# Tuning a minibinder against an aminoglycoside acetyltransferase

The target is aminoglycoside N(6')-acetyltransferase type 1 from Sphingomonadaceae.

Target sequence: MTSPPVSSSTIPMPRAAAAAARASRSDRLKVAPARPSDIPAWADMRAALWPDADRDELEEELEFLLDEPDRLWNLILFNEGGRPVGFAEVQLRALFDGSPVEPYPHLEAIWIAPEHRRSGAARMLLDAIEARARAGDYEMLGSDADLDNILSHQWHEALGFEEAGRQVLYRKPL

Starting binder, 75 residues: RETPKEFVERSIKEKKSAKEFRRLFLREPIFSFTYAQIQEAKRAVENPGTSPEDRAFYEDTLSGYEIFKKYYGNQ

Co-folded model of the target and the binder:
Amino acid sequence: MTSPPVSSSTIPMPRAAAAAARASRSDRLKVAPARPSDIPAWADMRAALWPDADRDELEEELEFLLDEPDRLWNLILFNEGGRPVGFAEVQLRALFDGSPVEPYPHLEAIWIAPEHRRSGAARMLLDAIEARARAGDYEMLGSDADLDNILSHQWHEALGFEEAGRQVLYRKPL
Amino acid sequence: RETPKEFVERSIKEKKSAKEFRRLFLREPIFSFTYAQIQEAKRAVENPGTSPEDRAFYEDTLSGYEIFKKYYGNQ
Repeated sequence: MTSPPVSSSTIPMPRAAAAAARASRSDRLKVAPARPSDIPAWADMRAALWPDADRDELEEELEFLLDEPDRLWNLILFNEGGRPVGFAEVQLRALFDGSPVEPYPHLEAIWIAPEHRRSGAARMLLDAIEARARAGDYEMLGSDADLDNILSHQWHEALGFEEAGRQVLYRKPL
Repeated sequence: RETPKEFVERSIKEKKSAKEFRRLFLREPIFSFTYAQIQEAKRAVENPGTSPEDRAFYEDTLSGYEIFKKYYGNQ
């Protein structure tokens, strides 16, 4: 399923009011580690991210992704009503730009429901990942993008990643 | 260091079950056969800008994935 274009237009607020508004909205969304009970909704979201994939294969993989929680960090974003509206999948890797490195977390997948895009939802997932990465003393967070995907490049840069290679390998110093 | 293809080949030689292979392979921090990582490998191999070293790694990964599917795909 493809995302519709997003139009972002807001009336400027005073700084204190804007901060209070963001805090109120942020208190209503919640990030938590994925659980087995989340698998049906998680598979639906994966299918939205990869519409050409076999949904049964996407779902079947999730049990294995939950088996190694120290290496595979899987997060679900819930709206106020407890409905999943996004996810992120992170895996520790030990190879960066073709060279062996100390293990580091790499963002394997991230998806936000269209109604929550460009509203800080991706930042919430990323903040949770970064907090866990810092707690484990990891020095970077990796990611990648297709070279021809300009929106993905802009997204990575807006979230503080920096390009590290020609395949558009990304890392974020922590 | 053992590549993903070499890991698959060793697992087959050692007669590991599909479940045991997946559990052990997910513990390896080099690269795995998750959907996301296989799609990354496919994109990288098709990208003219991918370095020869990275291309060789991703081609090895995809070759290992085909072996994995052939041997473990119905187990």

All structures and outcomes here are computed rather than measured, with each mutation judged by comparing predicted interfaces.

## The end of helix 2

The first trial is R27K. The binder's Arg27 lies against target Glu68, forms a salt bridge with it, and has a backbone hydrogen bond to target Arg71. Predicted binding is essentially unchanged, so the starting sequence remains the working design. Lysine still touches Glu68 but makes neither polar interaction, which suggests that those bonds add little.

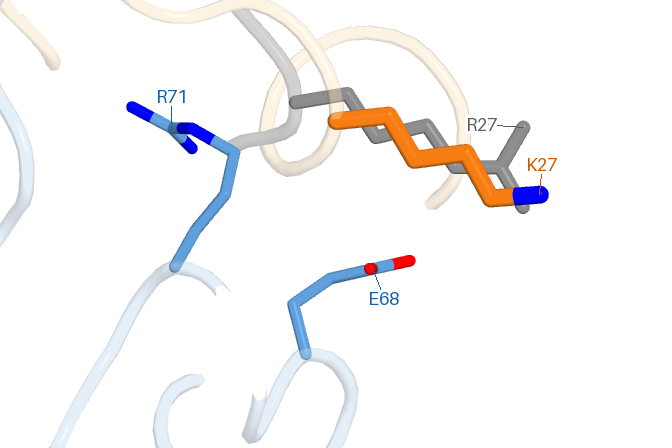
R27K beside target Glu68 and Arg71, with the old side chain in gray, the new one in orange and target residues in blue. Each close-up shows one of several predicted models, with close polar atoms joined by dashes; the description keeps to bonds found in a majority of the models.

Next door, E28F replaces a glutamate that also has a backbone hydrogen bond to target Arg71. The calculation strongly disfavors it and can no longer place the binder reliably, leaving no new contacts to read. A large aromatic ring may fit poorly here, or the acidic side chain may be useful near the arginine. Glu28 stays.

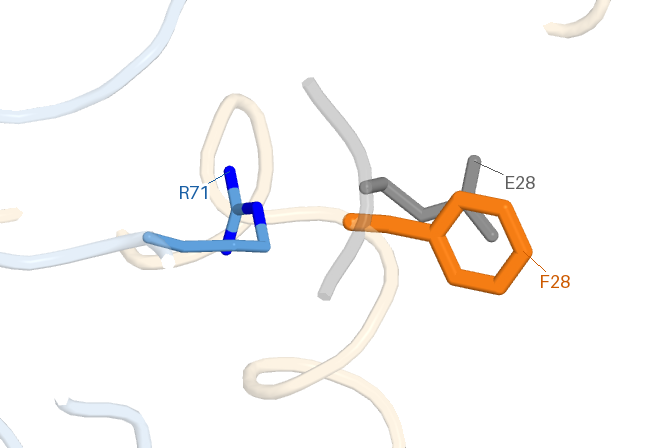
E28F near target Arg71, with the variant laid onto the earlier design's pose.

## The start of helix 3

Y35D changes a binder tyrosine that nestles against target Trp50, Ala53 and Leu58 and makes a backbone hydrogen bond to Glu61. This mutation is predicted to impair binding severely and is dropped. No dependable bound arrangement emerges. The likely cost is twofold: aspartate cannot cover the hydrophobic patch, and it brings a negative charge close to Glu61.

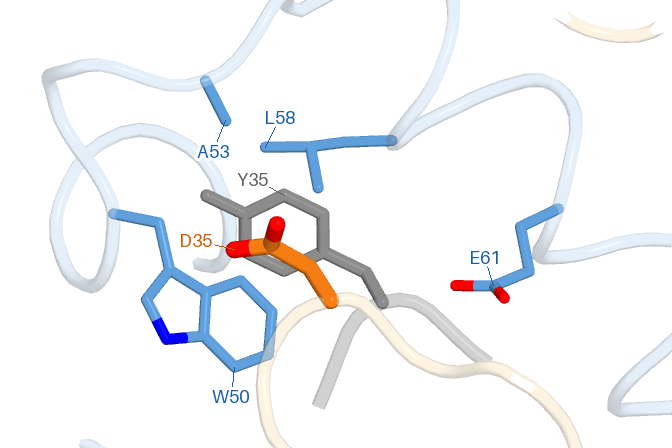
Y35D overlaid on the earlier pose, among target Trp50, Ala53, Leu58 and Glu61.

A36S adds a hydroxyl to a small side chain tucked against target Trp50 and Glu108. The calculation has no real preference, and Ala36 is retained. Serine keeps both contacts and hydrogen bonds to Glu108, while contacts in the preceding binder loop rearrange. The new bond may only repay the cost of taking the hydroxyl out of water.

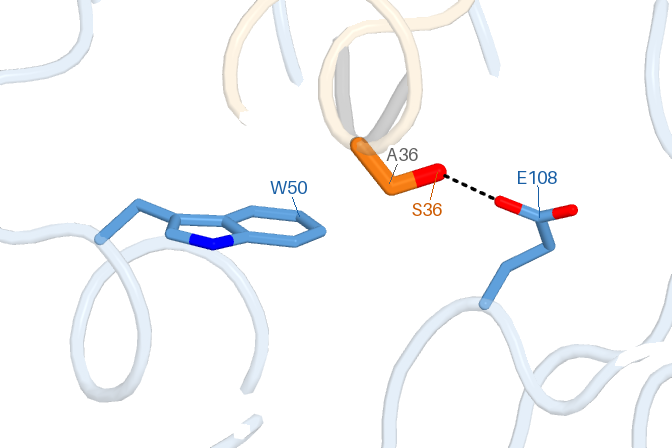
A36S next to target Trp50 and Glu108.

## Along helix 4

The next trial is D54Q. Binder Asp54 hydrogen bonds to target Gln167 and the backbone of Gly98, while sitting close to the similarly charged Asp97. The mutation is strongly favored by the calculation and joins the working design.

Gln54 keeps the bond to Gln167 and rests against target Phe96. Binder Phe57 moves from target Leu95 to Phe96, and binder Lys19 meets target Phe64. A plausible explanation is that the neutral amide removes repulsion from Asp97 while remaining able to hydrogen bond.

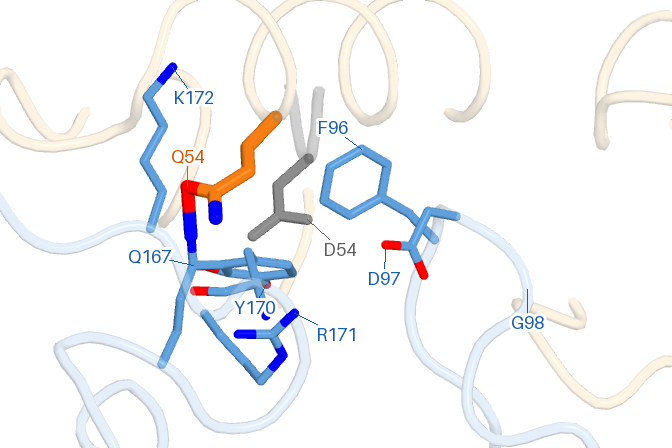
D54Q with nearby target residues, including Phe96, Asp97, Gly98 and Gln167.

Farther along the helix, K69Y replaces a lysine that forms a salt bridge with target Glu57. It is predicted to impair binding, so Lys69 stays. Tyrosine only grazes Glu57. Binder Gln54 gains a hydrogen bond to target Asp97, but both it and Phe57 leave target Phe96. Losing the charge pair is the simplest reading.

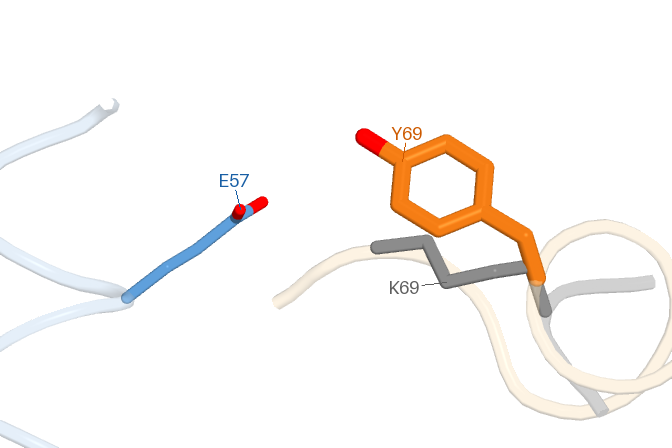
K69Y beside target Glu57.

## Arginines on helices 2 and 3

In R23Q, the outgoing arginine lies against target Phe64 and pairs with Asp67. The calculation disfavors the swap, and it is set aside. Glutamine finds no lasting partner, and the binder also loses its Phe96 contacts and the one between its Lys19 and Phe64. The shorter, neutral side chain probably lacks the reach and charge that suit this acidic stretch of the target.

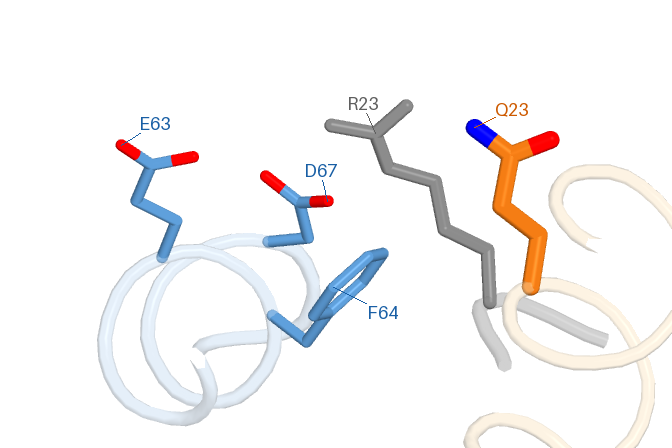
R23Q facing target Glu63, Phe64 and Asp67.

R43A trims a helix 3 arginine that leans on target Asp146. This is predicted to impair binding, and the working design keeps Arg43. Alanine makes no consistent contact, and the binder again slips off target Phe96. A long, positive side chain seems useful beside this aspartate, although the trial cannot separate length from charge.

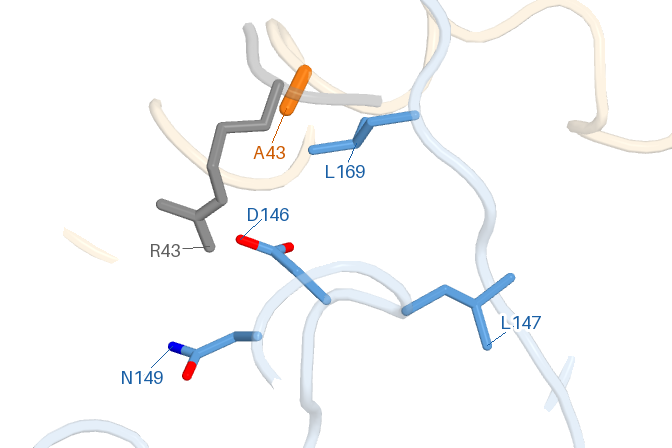
R43A near target Asp146, Leu147, Asn149 and Leu169.

## Where helix 2 meets the loop

P29Y alters the proline at the tip of helix 2, which touches target Arg93 and Pro103 and shares a backbone-to-backbone hydrogen bond with Ala94. Predicted binding stays about level, so the mutation is not kept. Tyrosine has no stable contact of its own, and the binder shifts. Its Leu26 reaches target Glu68 and Arg71, while its Arg27 approaches the like charge of Arg71. The gains and losses may cancel.

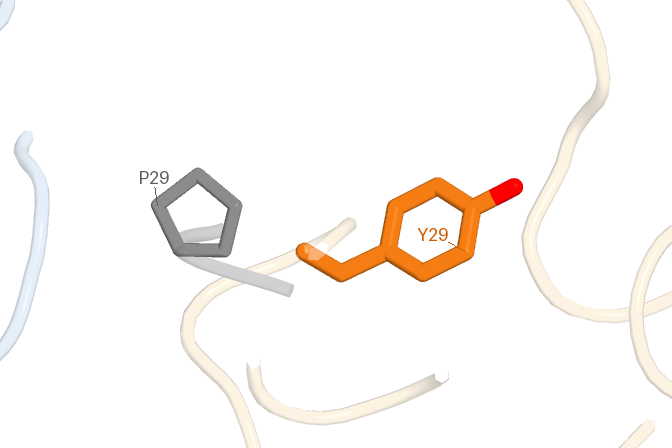
P29Y with the old binder laid onto the new pose and no target residue close enough to draw.

P29L puts leucine in place of the same proline, with the same contacts at stake. The calculation favors this mutation, and it is carried forward with D54Q. Leucine does not settle against the target either, but binder Leu26 now touches target Gln91 as well as Glu68 and Arg71. Some contacts fade, including that of binder Gln54 with target Phe96.

The benefit is probably indirect, through the seating of helix 2. Removing proline cannot be the whole explanation, since tyrosine does that too.

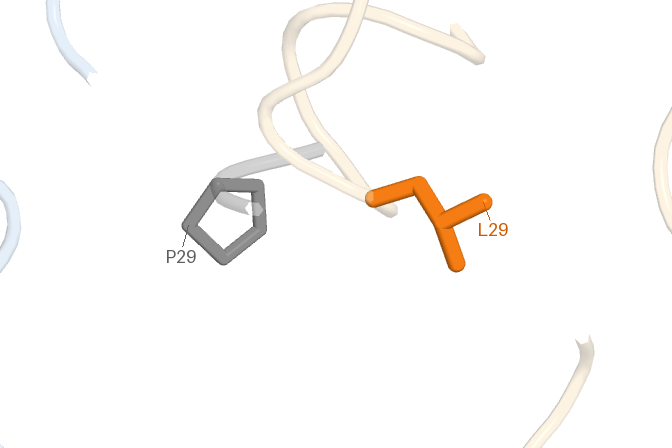
P29L with the old binder superimposed on the new pose and no target residue near enough to show.

## The face of helix 3

Y35D is now tried in the updated working design, where Tyr35 still contacts target Trp50, Ala53 and Leu58 and has its backbone bond to Glu61. Once again it is heavily disfavored by the calculation and discarded, with no trustworthy placement of the binder. Seeing this in two backgrounds supports the idea that the ring is a hydrophobic anchor.

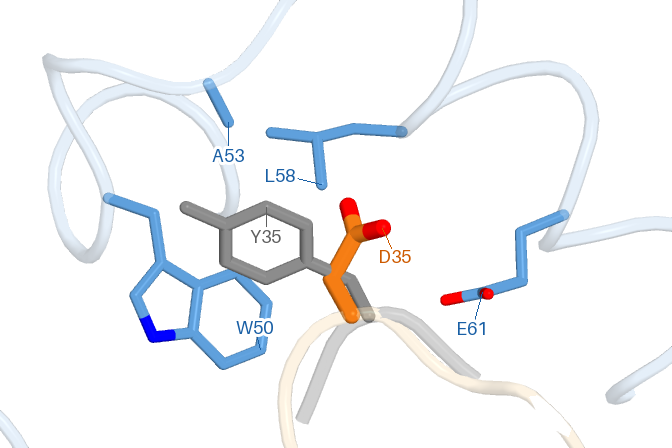
Y35D laid onto the preceding working design's pose, with target Trp50, Ala53, Leu58 and Glu61.

E40Q neutralizes a binder glutamate in mixed surroundings: it forms a salt bridge with target Arg93 but lies near the acidic Glu108 and Asp144. The predicted effect is negligible, and Glu40 remains. Glutamine hydrogen bonds to both Arg93 and Asp144. Relief from repulsion plausibly offsets the lost salt bridge, a trade that Asp54, with no such bridge, did not face.

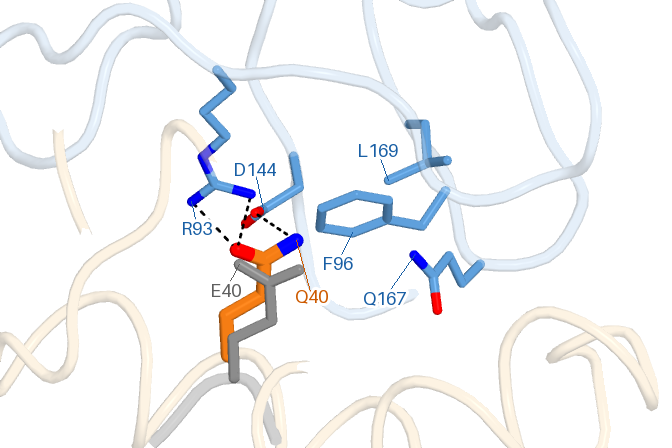
E40Q among target residues including Arg93, Phe96 and Asp144.

## Helix 2 and the loop, around target Glu68 and Gln91

R27W introduces a bulky indole. In the working design, Arg27 pairs with target Glu68 and lies against Arg71 despite their shared charge. The mutation is predicted to impair binding and is not adopted. Tryptophan touches both residues and hydrogen bonds to Glu68, and binder Tyr58 gains a bond to target Gln167. These contacts do not explain the decline.

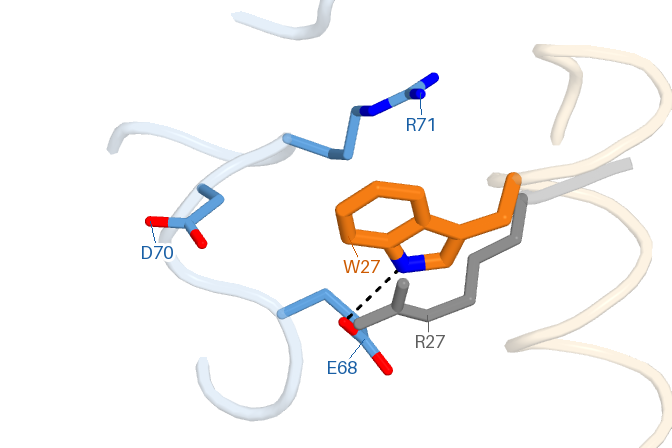
R27W alongside target Glu68, Asp70 and Arg71.

R27E reverses the charge of that same arginine between target Glu68 and Arg71. The calculation rates the two designs about equally, leaving Arg27 in place. Glutamate gives up the salt bridge and sits near the negative Glu68, while binder Ile30 picks up target Leu92. Charge at this position appears to matter little.

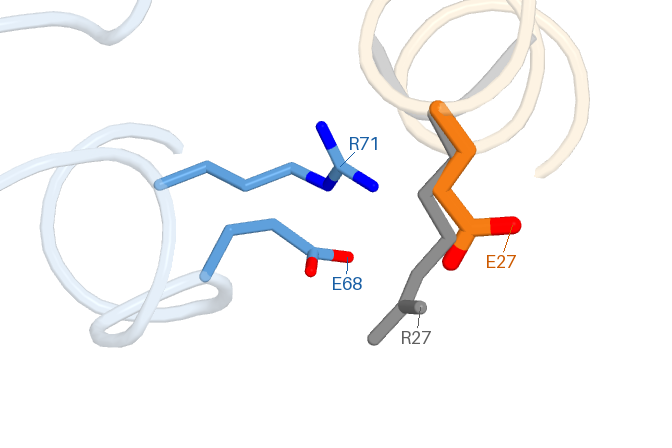
R27E with target Glu68 and Arg71.

In the loop, S32I replaces a serine that touches target Phe64 and hydrogen bonds to Gln91. It is disfavored by the calculation, so Ser32 stays. Isoleucine contacts both residues, but its side chain cannot make the bond. Binder Leu26 also loses Phe64 and Gln91, and binder Thr34 loses Phe64, suggesting that the branched side chain crowds its neighbors off the surface.

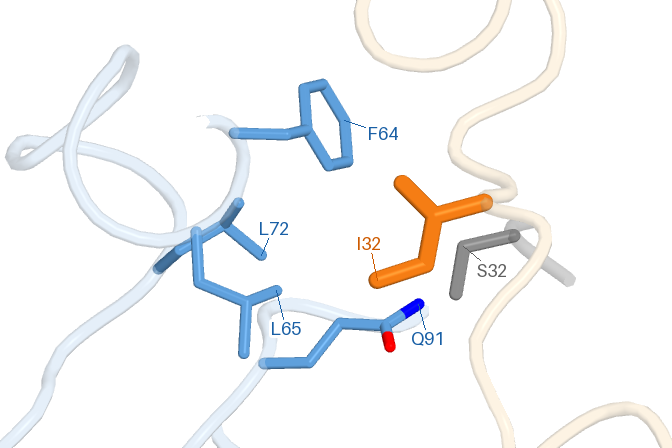
S32I among target Phe64, Leu65, Leu72 and Gln91.

R27A removes most of the side chain that binder Arg27 presents to target Glu68 and Arg71. Predicted binding hardly moves, and the working design is unchanged. Alanine just brushes Arg71. Binder Leu29 gains contacts with target Arg71, Leu92 and Arg93, as binder Ile30 loses those with Arg93, Ala94 and Pro103. Together with lysine and glutamate, this suggests that the salt bridge is dispensable, though the position does not accept everything.

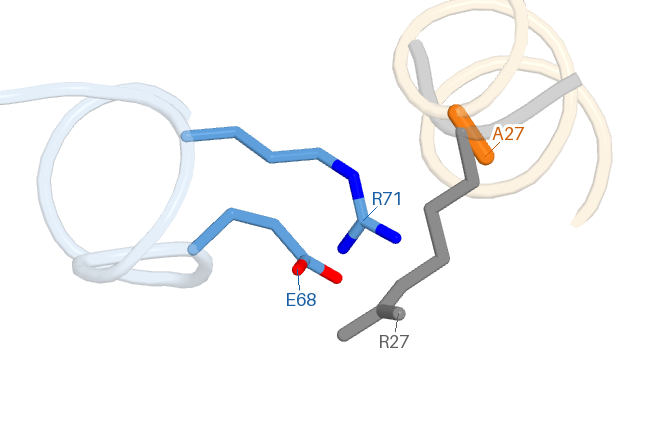
R27A near target Glu68 and Arg71.

## The two ends of the loop

I30G removes a binder side chain that rests on target Arg93, Ala94 and Pro103. The mutation is predicted to improve binding and enters the working design. Gly30 forms a backbone-to-backbone hydrogen bond with Ala94, the partner Pro29 once had. Binder Gln37 settles against target Arg93 and Glu108, and binder Arg1 reaches target Pro100, while binder Phe57 leaves target Phe96.

Glycine's small size and wide range of backbone angles probably let the loop approach closely enough to make the bond.

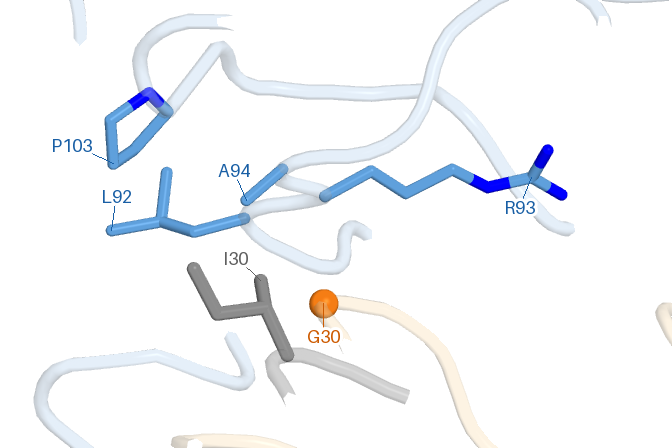
I30G beside target Leu92, Arg93, Ala94 and Pro103.

T34S takes a methyl group from a threonine that sits against target Glu61 and Phe64. The calculation disfavors it, and Thr34 is kept. Serine scarcely reaches Glu61 and loses Phe64, although binder Ser32 gains a backbone hydrogen bond to target Gln91. The methyl likely provides a close fit that the hydroxyl alone cannot.

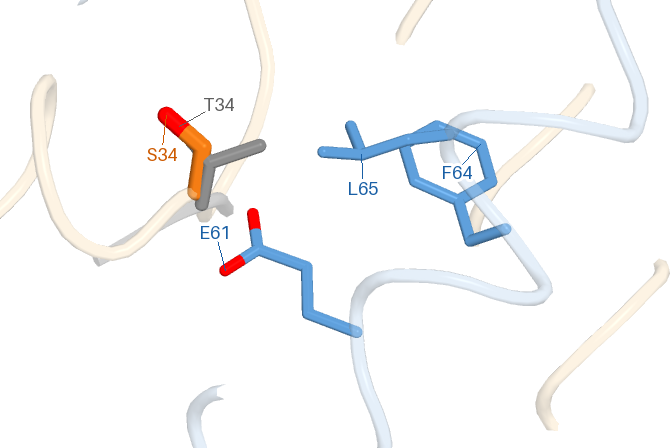
T34S next to target Glu61, Phe64 and Leu65.

## The whole interface

The best design overall carries D54Q, P29L and I30G, and the calculation favors it over the start by a wide margin. Its interface is predicted with confidence.

Final sequence: RETPKEFVERSIKEKKSAKEFRRLFLRELGFSFTYAQIQEAKRAVENPGTSPEQRAFYEDTLSGYEIFKKYYGNQ

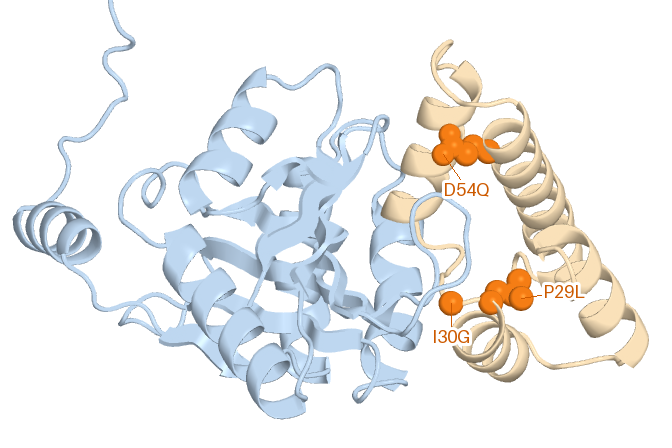
The final complex, with the target in pale blue, the binder in pale orange and the side chains that differ from the start as orange spheres.

The predictions favor a binder that keeps the aromatic Tyr35 on the target's Trp50, Ala53 and Leu58, preceded by a compact loop. That loop does best with glycine at 30 for backbone bonding to target Ala94, a small hydrogen-bonding serine at 32 for Gln91, and threonine at 34 against Glu61 and Phe64. Leucine is preferred at binder position 29, perhaps because it helps seat Leu26, which itself goes untested.

Around this center, the predictions favor a neutral, polar side chain at binder position 54 near target Asp97, along with keeping the binder's Glu28 and its long, positive Arg23, Arg43 and Lys69. Binder position 27 tolerates either charge or alanine, while 36 accepts serine and 40 accepts glutamine. The changes to avoid are aspartate at 35 and phenylalanine at 28 above all, along with a return to aspartate at 54, tryptophan at 27, extra bulk at 32 and loss of the methyl at 34.